# Side chain by side chain: a minibinder for a bacterial phosphatase-domain protein

Our target is the tyrosine specific protein phosphatases domain-containing protein from Bacteroidales incertae sedis.

Here is its sequence: MMVQIHTLSVADFKHTMRNNDLYDSTIESMPELAVISIGNSFDDFDPDDIFSNGPSSRWFALRHRNVLNMTFDDITSPEKWQLLSQFGNSGHSDDSSGNASAEKDYVLFDHGMAREIADFVDANHEARTWIVHCSAGISRSGAVSRWLKDWLKFKYGIDAVNVDGKYAIPNSHVLSELNRMFY

And here is the minibinder we start from: GGKVKKTKKEKIEQLMYNRRLFKRSLKANLRVYKYLQKVSHELADRMFKIIIKDTKNFIMSVEYILE

Co-folded model of the target and the binder:
């Protein structure tokens, strides 16, 4: 059987975890399964919302050898990141209510994160099922899933299939950083 | 293995969720764009192009979900 790669939204991911009884307490009993969980750097949704994907709503809160929790935002270029970082708060009206807001720094995917993903995949390359998710299940997870298929083939001769049939719109910056691992 | 086909209700839920994500991103991007219009036409034009690309990606995601 070919190795399977599932590319999921956070809502589909949570449904899949619930439907298969996959929690912190059970996930290590499934060594054939590897999970790459891509979260946002911020909590923009109610943590109890099935669509929440920020730091307060991680599905797997504990460390597991077959789960990688990554945090990076869906930023498609360093230029976009610079504009958001430099000017994201400059147009806000100053609210003198006295409430301190945590400064929101967007997290740009970088080569260190690419190395973390590659190391995780190398350590779990015998997994038969890969679950990769982000918020929408399209851009960040699409980039990781496309690279994952190529990495497994290149390094281990493992043929994998994307069970969704296509990678919709891979984040080009994430994919570019991941592809640097081939060099 | 075959794909599990989503029901009409599941597709609508996914679209509403993706719209929430897009709306939030667009709000943040428009805030930056409005500020840049006051201080730099060049940077404002760059931000506008980013907003257009993000919108095209959102439209493609709608098409993806409906297939």
């Amino acid at each position: 059987m070919m190795v399977q790669i599932h590319t999921l939204s956070v809502a589909d991911f949570k449904h899949t975890m619930r439907n298969n009884d996959l929690y912190d307490s059970t996930i290590e009993s499934m060594p054939e399964l590897a999970v790459i969980s891509i979260g946002n750097s911020f909590d923009d949704f109610d943590p109890d919302d099935i669509f929440s994907n920020g730091p307060s709503s991680r599905w797997f809160a504990l460390r597991h050898r077959n789960v990688l929790n990554m945090t990076f935002d869906d930023i498609t270029s360093p230029e976009k990141w610079q504009l958001l970082s430099q000017f994201g708060n400059s147009g806000h009206s100053d609210d003198s209510s006295g409430n301190a807001s945590a400064e929101k720094d967007y997290v740009l995917f970088d080569h260190g994160m690419a190395r973390e993903i590659a190391d995780f995949v190398d350590a779990n390359h015998e997994a038969r099922t890969w679950i990769v998710h982000c918020s929408a299940g399209i851009s960040r997870s699409g980039a990781v899933s496309r690279w994952l298929k190529d990495w497994l083939k290149f390094k281990y001769g493992i043929d994998a299939v994307n069970v969704d049939g296509k990678y919709a719109i891979p984040n080009s910056h994430v994919l570019s950083e991941l592809n640097r691992m081939f060099y | 293995g075959g794909k599990v086909k989503k029901t009409k209700k599941e597709k609508i839920e996914q679209l509403m969720y993706n719209r929430r994500l897009f709306k939030r991103s667009l709000k943040a991007n428009l805030r930056v764009y409005k500020y840049l219009q006051k201080v730099s036409h060049e940077l404002a034009d760059r931000m506008f192009k980013i907003i257009i690309k993000d919108t095209k990606n959102f439209i493609m995601s709608v098409e993806y979900i409906l297939e």

Every structure and outcome we discuss is computed by a predictive model, and none is measured.

## Along the binder's two helices

We begin with L36→V, which is predicted to be severely detrimental to binding. In the starting design, L36 sits on the binder's first helix and rests against the target's F87. With valine there, the model cannot place the binder with any certainty. Valine is still hydrophobic, but it is shorter and less comfortable in a helix, so it may simply fail to reach the ring. The starting design remains the running best.

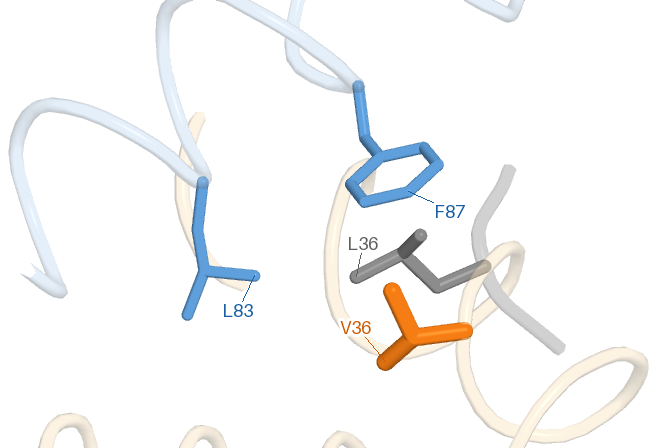
L36→V beside the target's L83 and F87, with the old side chain in gray, the new one in orange and target residues in blue. In every panel, a dashed line is a polar contact in that particular model; the discussion ignores those that don't recur across predictions.

Following Q14→Y + R24→K, the binder is expected to hold the target less tightly. Both positions are on the first helix, where Q14 grazes the target's S9 and A136, and R24 just reaches the target's D44. The mutant has no dependable placement, so we have no new contacts to inspect and cannot say which substitution does the harm. We keep neither.

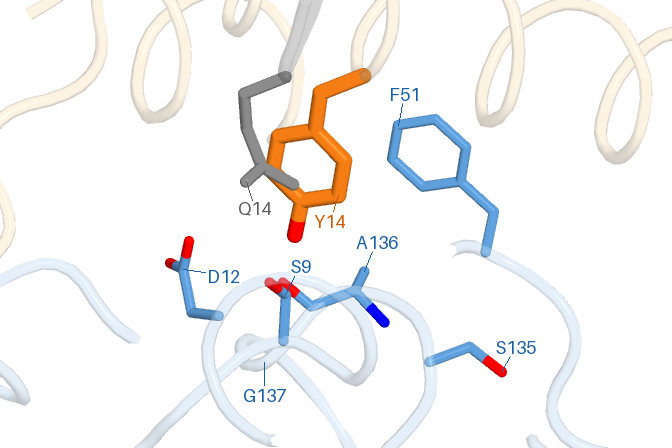
Q14→Y, with the target's S9, D12, F51 and S135 through G137.

Next comes the mutant E10→Q + N57→L, and predicted binding is enhanced. Position 10, on the first helix, makes no lasting contact before or after. On the second helix, N57 has no regular partner either, but leucine brushes the target's T76 and I169. A little added hydrophobic contact could explain the gain, though we cannot separate the two substitutions. Both go forward in the new running best.

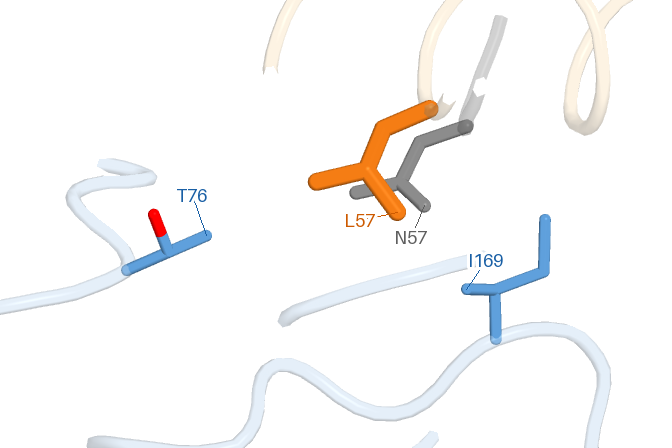
N57→L, with the target's T76 and I169.

According to the model, R24→Y probably impairs recognition of the target. In the running best, R24 lies against the target's F42, whereas tyrosine finds no stable partner. The binder's L21 also loses F42, and its E13 loses the target's F51, although its R31 picks up the target's G91. Perhaps the large, rigid ring fits poorly and loosens this stretch of helix. Arginine stays.

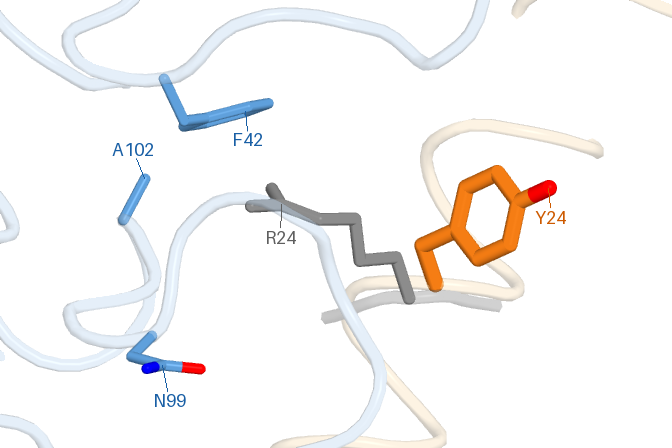
R24→Y, with the target's F42, N99 and A102.

Carrying L36→R + Y64→W, the binder is greatly impaired in modelled binding relative to the running best. It also docks differently. Position 36 leaves the target's F87 and forms a salt bridge with the target's D21. On the second helix, Y64 covers the target's I138 and A168, but tryptophan holds on to nothing. A charge at a hydrophobic contact is a plausible culprit, yet the larger ring may contribute too. We drop both.

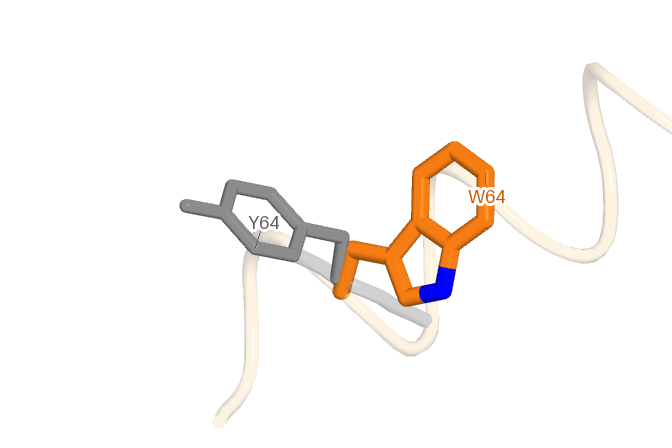
Y64→W, with the old binder laid onto the new pose and no target residue near enough to draw.

## Around the target's F51 and the neighboring loops

For binding to the target, Y17→L is predicted to be highly beneficial. Y17, on the first helix, leans on the target's F51 and hydrogen-bonds to that residue's backbone and to the target's D44. Leucine gives up both bonds and nestles against the target's F51 and S135.

Its neighbors adjust. The binder's Q14 gains a hydrogen bond to the backbone of the target's A136, and its E13 gains one to the target's H15 while approaching the like-charged D12. The binder's L21 loses the target's F42. We can infer that a compact hydrophobic side chain lets the helix settle better, outweighing the lost bonds. This mutant becomes the running best.

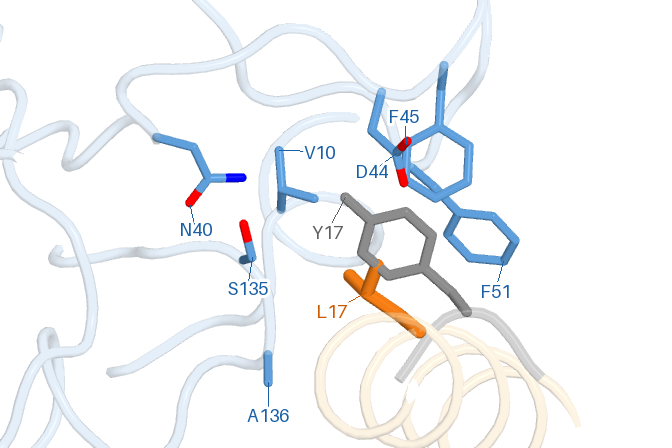
Y17→L among target residues including D44, F51, S135 and A136.

With E67→Q, we expect the binder to bind about as tightly as the running best. This is its C-terminal residue, and both glutamate and glutamine only skim the target's K166, so the charge seems to matter little. A salt bridge appears between the binder's R20 and the target's D44, without a net benefit. We retain glutamate.

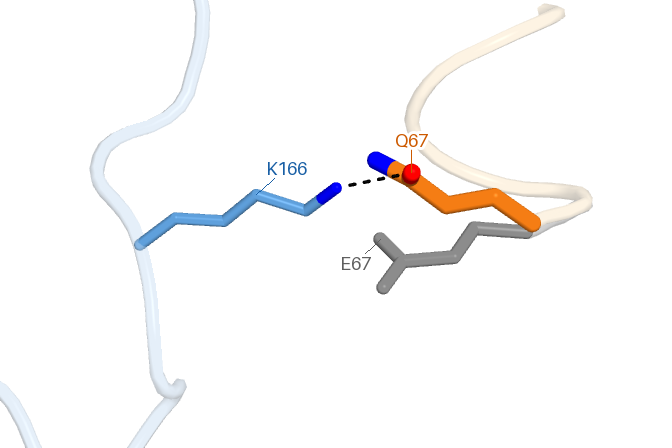
E67→Q, with the target's K166.

In the mutant Q14→L + R31→S, computed binding is diminished. Leucine still touches the target's A136, but its side chain cannot make glutamine's hydrogen bond to the backbone there. Farther along the first helix, position 31 trades a glancing contact with the target's G88 for one with G91. The missing bond is a tempting explanation, but the substitutions come together and either could be responsible. Neither is kept.

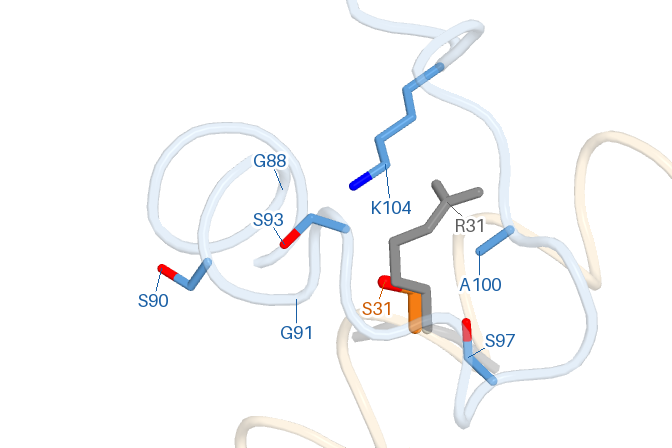
R31→S, with target residues including G88, S90 and G91.

The model suggests that E13→W probably leaves recognition intact. On the first helix, E13 touches the target's F51 and hydrogen-bonds to its H15, but sits near the negative charge of its D12. Tryptophan spreads over all three and the adjacent A11. The binder's K6 also gains a salt bridge to the target's D164, and its L17 reaches the target's V10 and A136. The extra contacts may only offset the lost hydrogen bond, and the running best stands.

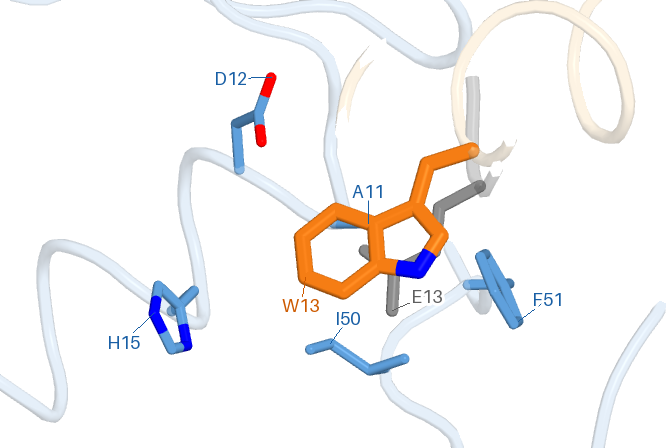
E13→W, with the target's A11, D12, H15, I50 and F51.

Carrying R24→H, the binder is essentially unchanged in predicted binding. Histidine lies against the target's F42 as arginine does, and the binder's A28 gains a contact with the target's Y106. Recall that tyrosine here, in an earlier background, loses F42 and fares worse. Keeping that contact may therefore matter more than having a full positive charge. We continue with arginine.

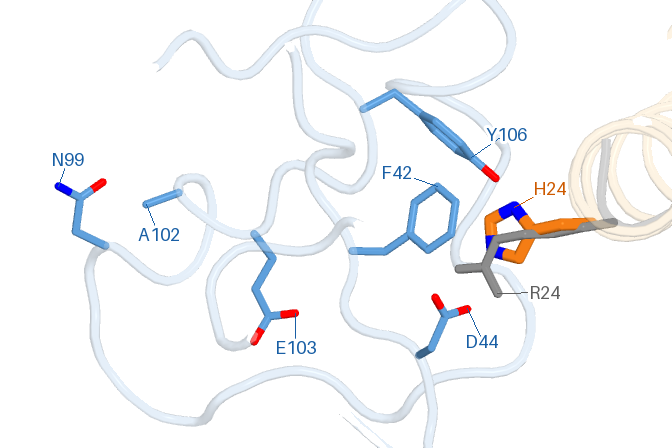
R24→H, with target residues including F42, D44 and Y106.

As for R20→L, its computed effect on binding is neutral. Arginine at this first-helix position rests on the target's F45, while leucine rests on the target's F51. Both can offer a hydrocarbon surface to an aromatic ring, so one contact plausibly replaces the other. R20 stays.

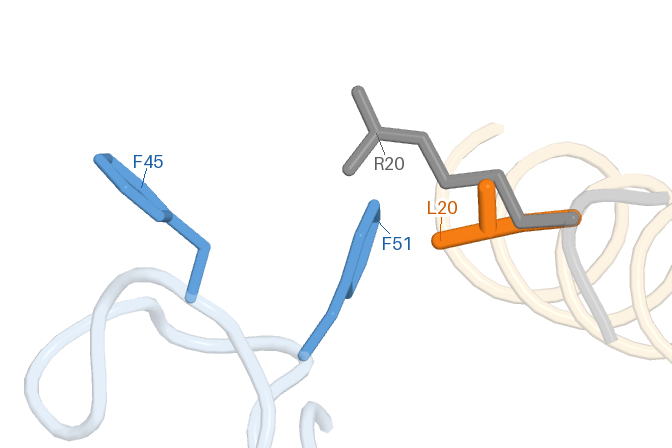
R20→L, with the target's F45 and F51.

## The target's L83 and F87

Following L36→E, the binder is predicted to bind far less tightly. Where leucine meets the target's F87, we now have a carboxylate, which is costly to shield from water, and the model finds no convincing arrangement for the complex. Taken with the valine mutant, and more cautiously with the pair containing arginine, this suggests that position 36 needs both hydrophobicity and reach. We keep leucine.

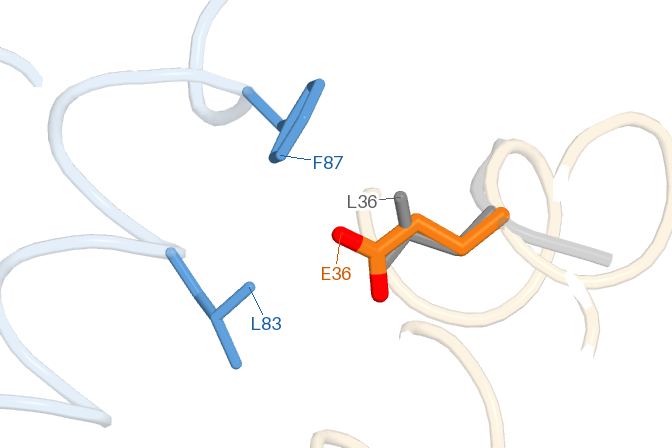
L36→E laid onto the earlier design's pose, with the target's L83 and F87.

Now take the mutant M47→W: modelled binding is sharply diminished. M47, on the second helix, contacts the target's L83, and tryptophan extends that to K80 and L84. The binder's L21, R31 and V32 gain contacts as well. But look at what goes: its L36 and L43 both come off the target's F87, and its S61 comes off the target's I138. The bulky ring appears to act as a wedge, making its own contacts at the expense of others. Methionine stays.

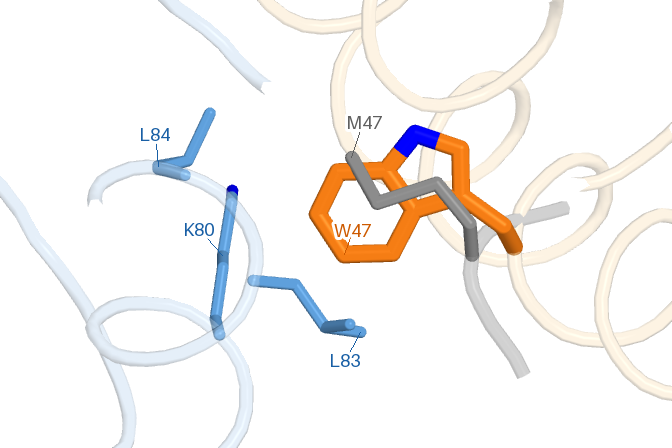
M47→W, with the target's K80, L83 and L84.

## The binder's N-terminal loop

By the model's account, G1→N probably leaves recognition as it is. Glycine at the tip of the binder has only a faint contact with the target's Q4, and asparagine has no persistent one. There seems to be little at stake here, and we do not carry the substitution forward.

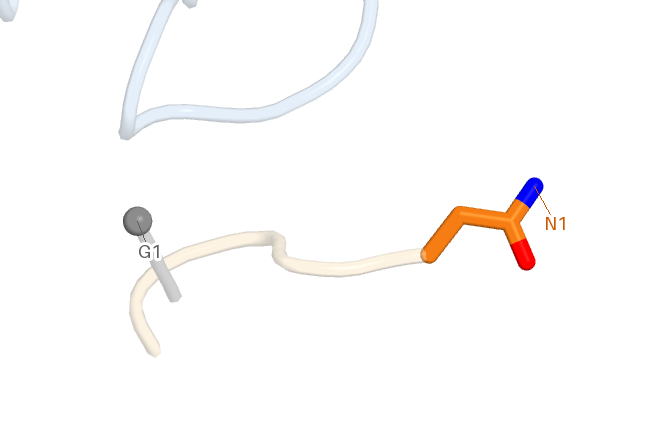
G1→N, with the old binder laid onto the new pose and no target residue within drawing range.

With K6→Y + S25→E, the binder is heavily impaired in predicted binding compared with the running best. K6 forms a salt bridge with the target's D12, and tyrosine puts nothing in its place. On the first helix, S25 only grazes the target's K80, while glutamate forms a salt bridge with it. Meanwhile the binder's S61 and Y64 lose the target's I138 and A168, respectively. Moving a salt bridge may shift the whole binder, but we cannot assign the loss to one substitution. Both are set aside.

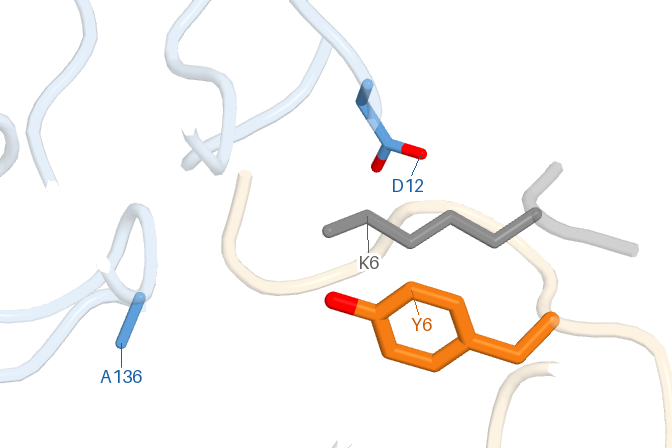
K6→Y, with the target's D12 and A136.

For binding, G2→R is predicted to be neutral. Glycine lightly brushes the target's V163, and arginine, for all its length, settles on no partner. It presumably faces the solvent, where a charge is easily tolerated. The running best is unchanged.

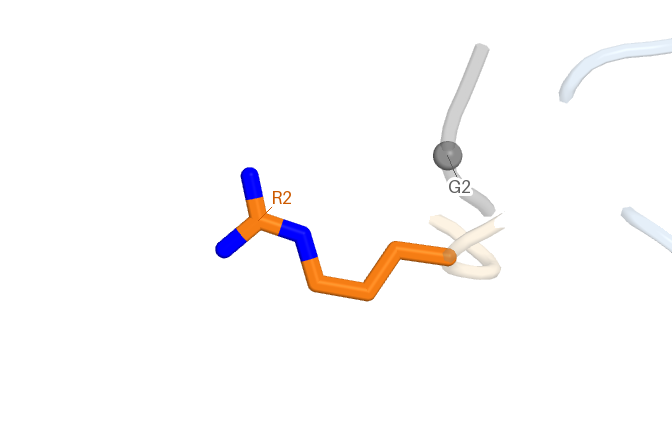
G2→R, with no target residue close enough to show.

## The helical faces opposite the target's F87 and S135 loop

After V32→L + I65→M, we expect much weaker binding. On the first helix, V32 touches the target's F87, and leucine reaches L83 and L84 as well. On the second, isoleucine and methionine both meet the target's I138. Elsewhere, the binder's M16 loses the target's F51, and its R24 loses the target's F42. Longer side chains may tilt the helices away from those rings, though neither substitution is tested alone. We keep the original pair.

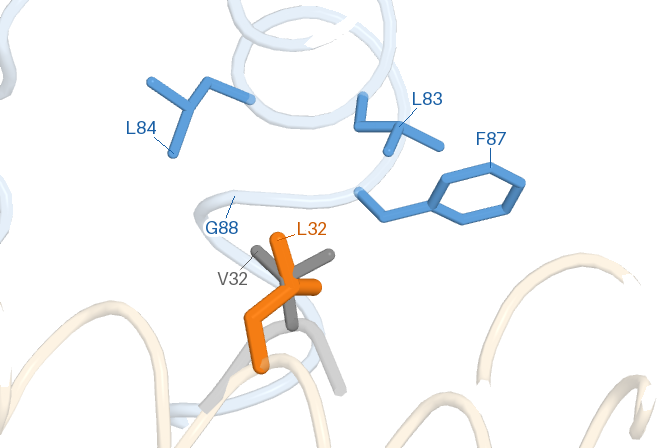
V32→L, with the target's L83, L84, F87 and G88.

In the mutant L21→D, predicted binding is enhanced. L21, on the first helix, sits against the target's S135, and aspartate turns that contact into a hydrogen bond. The binder's L17 and N18 now touch the target's A136, and its R20 forms a salt bridge with the target's D44. A short hydrogen-bond acceptor probably suits the polar serine better and lets the helix draw closer. This mutant becomes the running best.

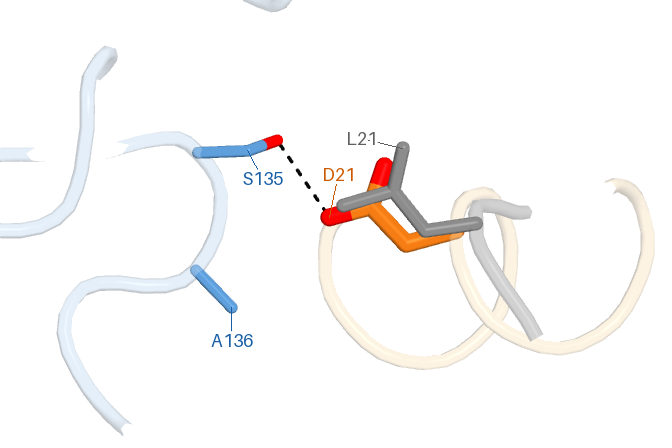
L21→D, with the target's S135 and A136.

## The interface as a whole

The best design of the series carries E10→Q + Y17→L + L21→D + N57→L. It is predicted to bind far better than the start, and the model is confident about its interface.

Here is its sequence: GGKVKKTKKQKIEQLMLNRRDFKRSLKANLRVYKYLQKVSHELADRMFKIIIKDTKLFIMSVEYILE

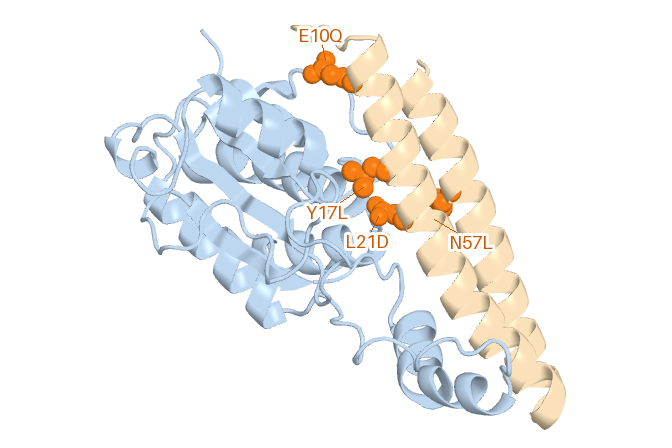
The final complex, with the target in pale blue, the binder in pale orange and the side chains that differ from the start as orange spheres.

So what does this target want from a binder? Around its L83 and F87, the predictions favor closely fitted hydrophobic side chains, supplied by the binder's V32, Y35, L36, L43 and M47. At the target's F51, S135 and A136, they favor leucine over tyrosine at binder position 17 and a small hydrogen-bonding residue, aspartate, at 21. Position 24 seems to need a side chain that stays on the target's F42, as arginine and histidine do.

The favored design also lays M60, S61, Y64 and I65 across the patch around the target's I138 and I169. Its K6 and D54 pair with the target's D12 and K80, and its Q14 bonds to the backbone of the target's A136, although no mutant isolates these contacts. Binder positions 1, 2, 13, 20 and 67 tolerate the substitutions we see here.

The predictions argue against shortening or charging position 36, putting a bulky ring at 47, or placing tyrosine at 24. More broadly, they favor a side chain that fits without displacing its neighbors over one that merely touches more of the target.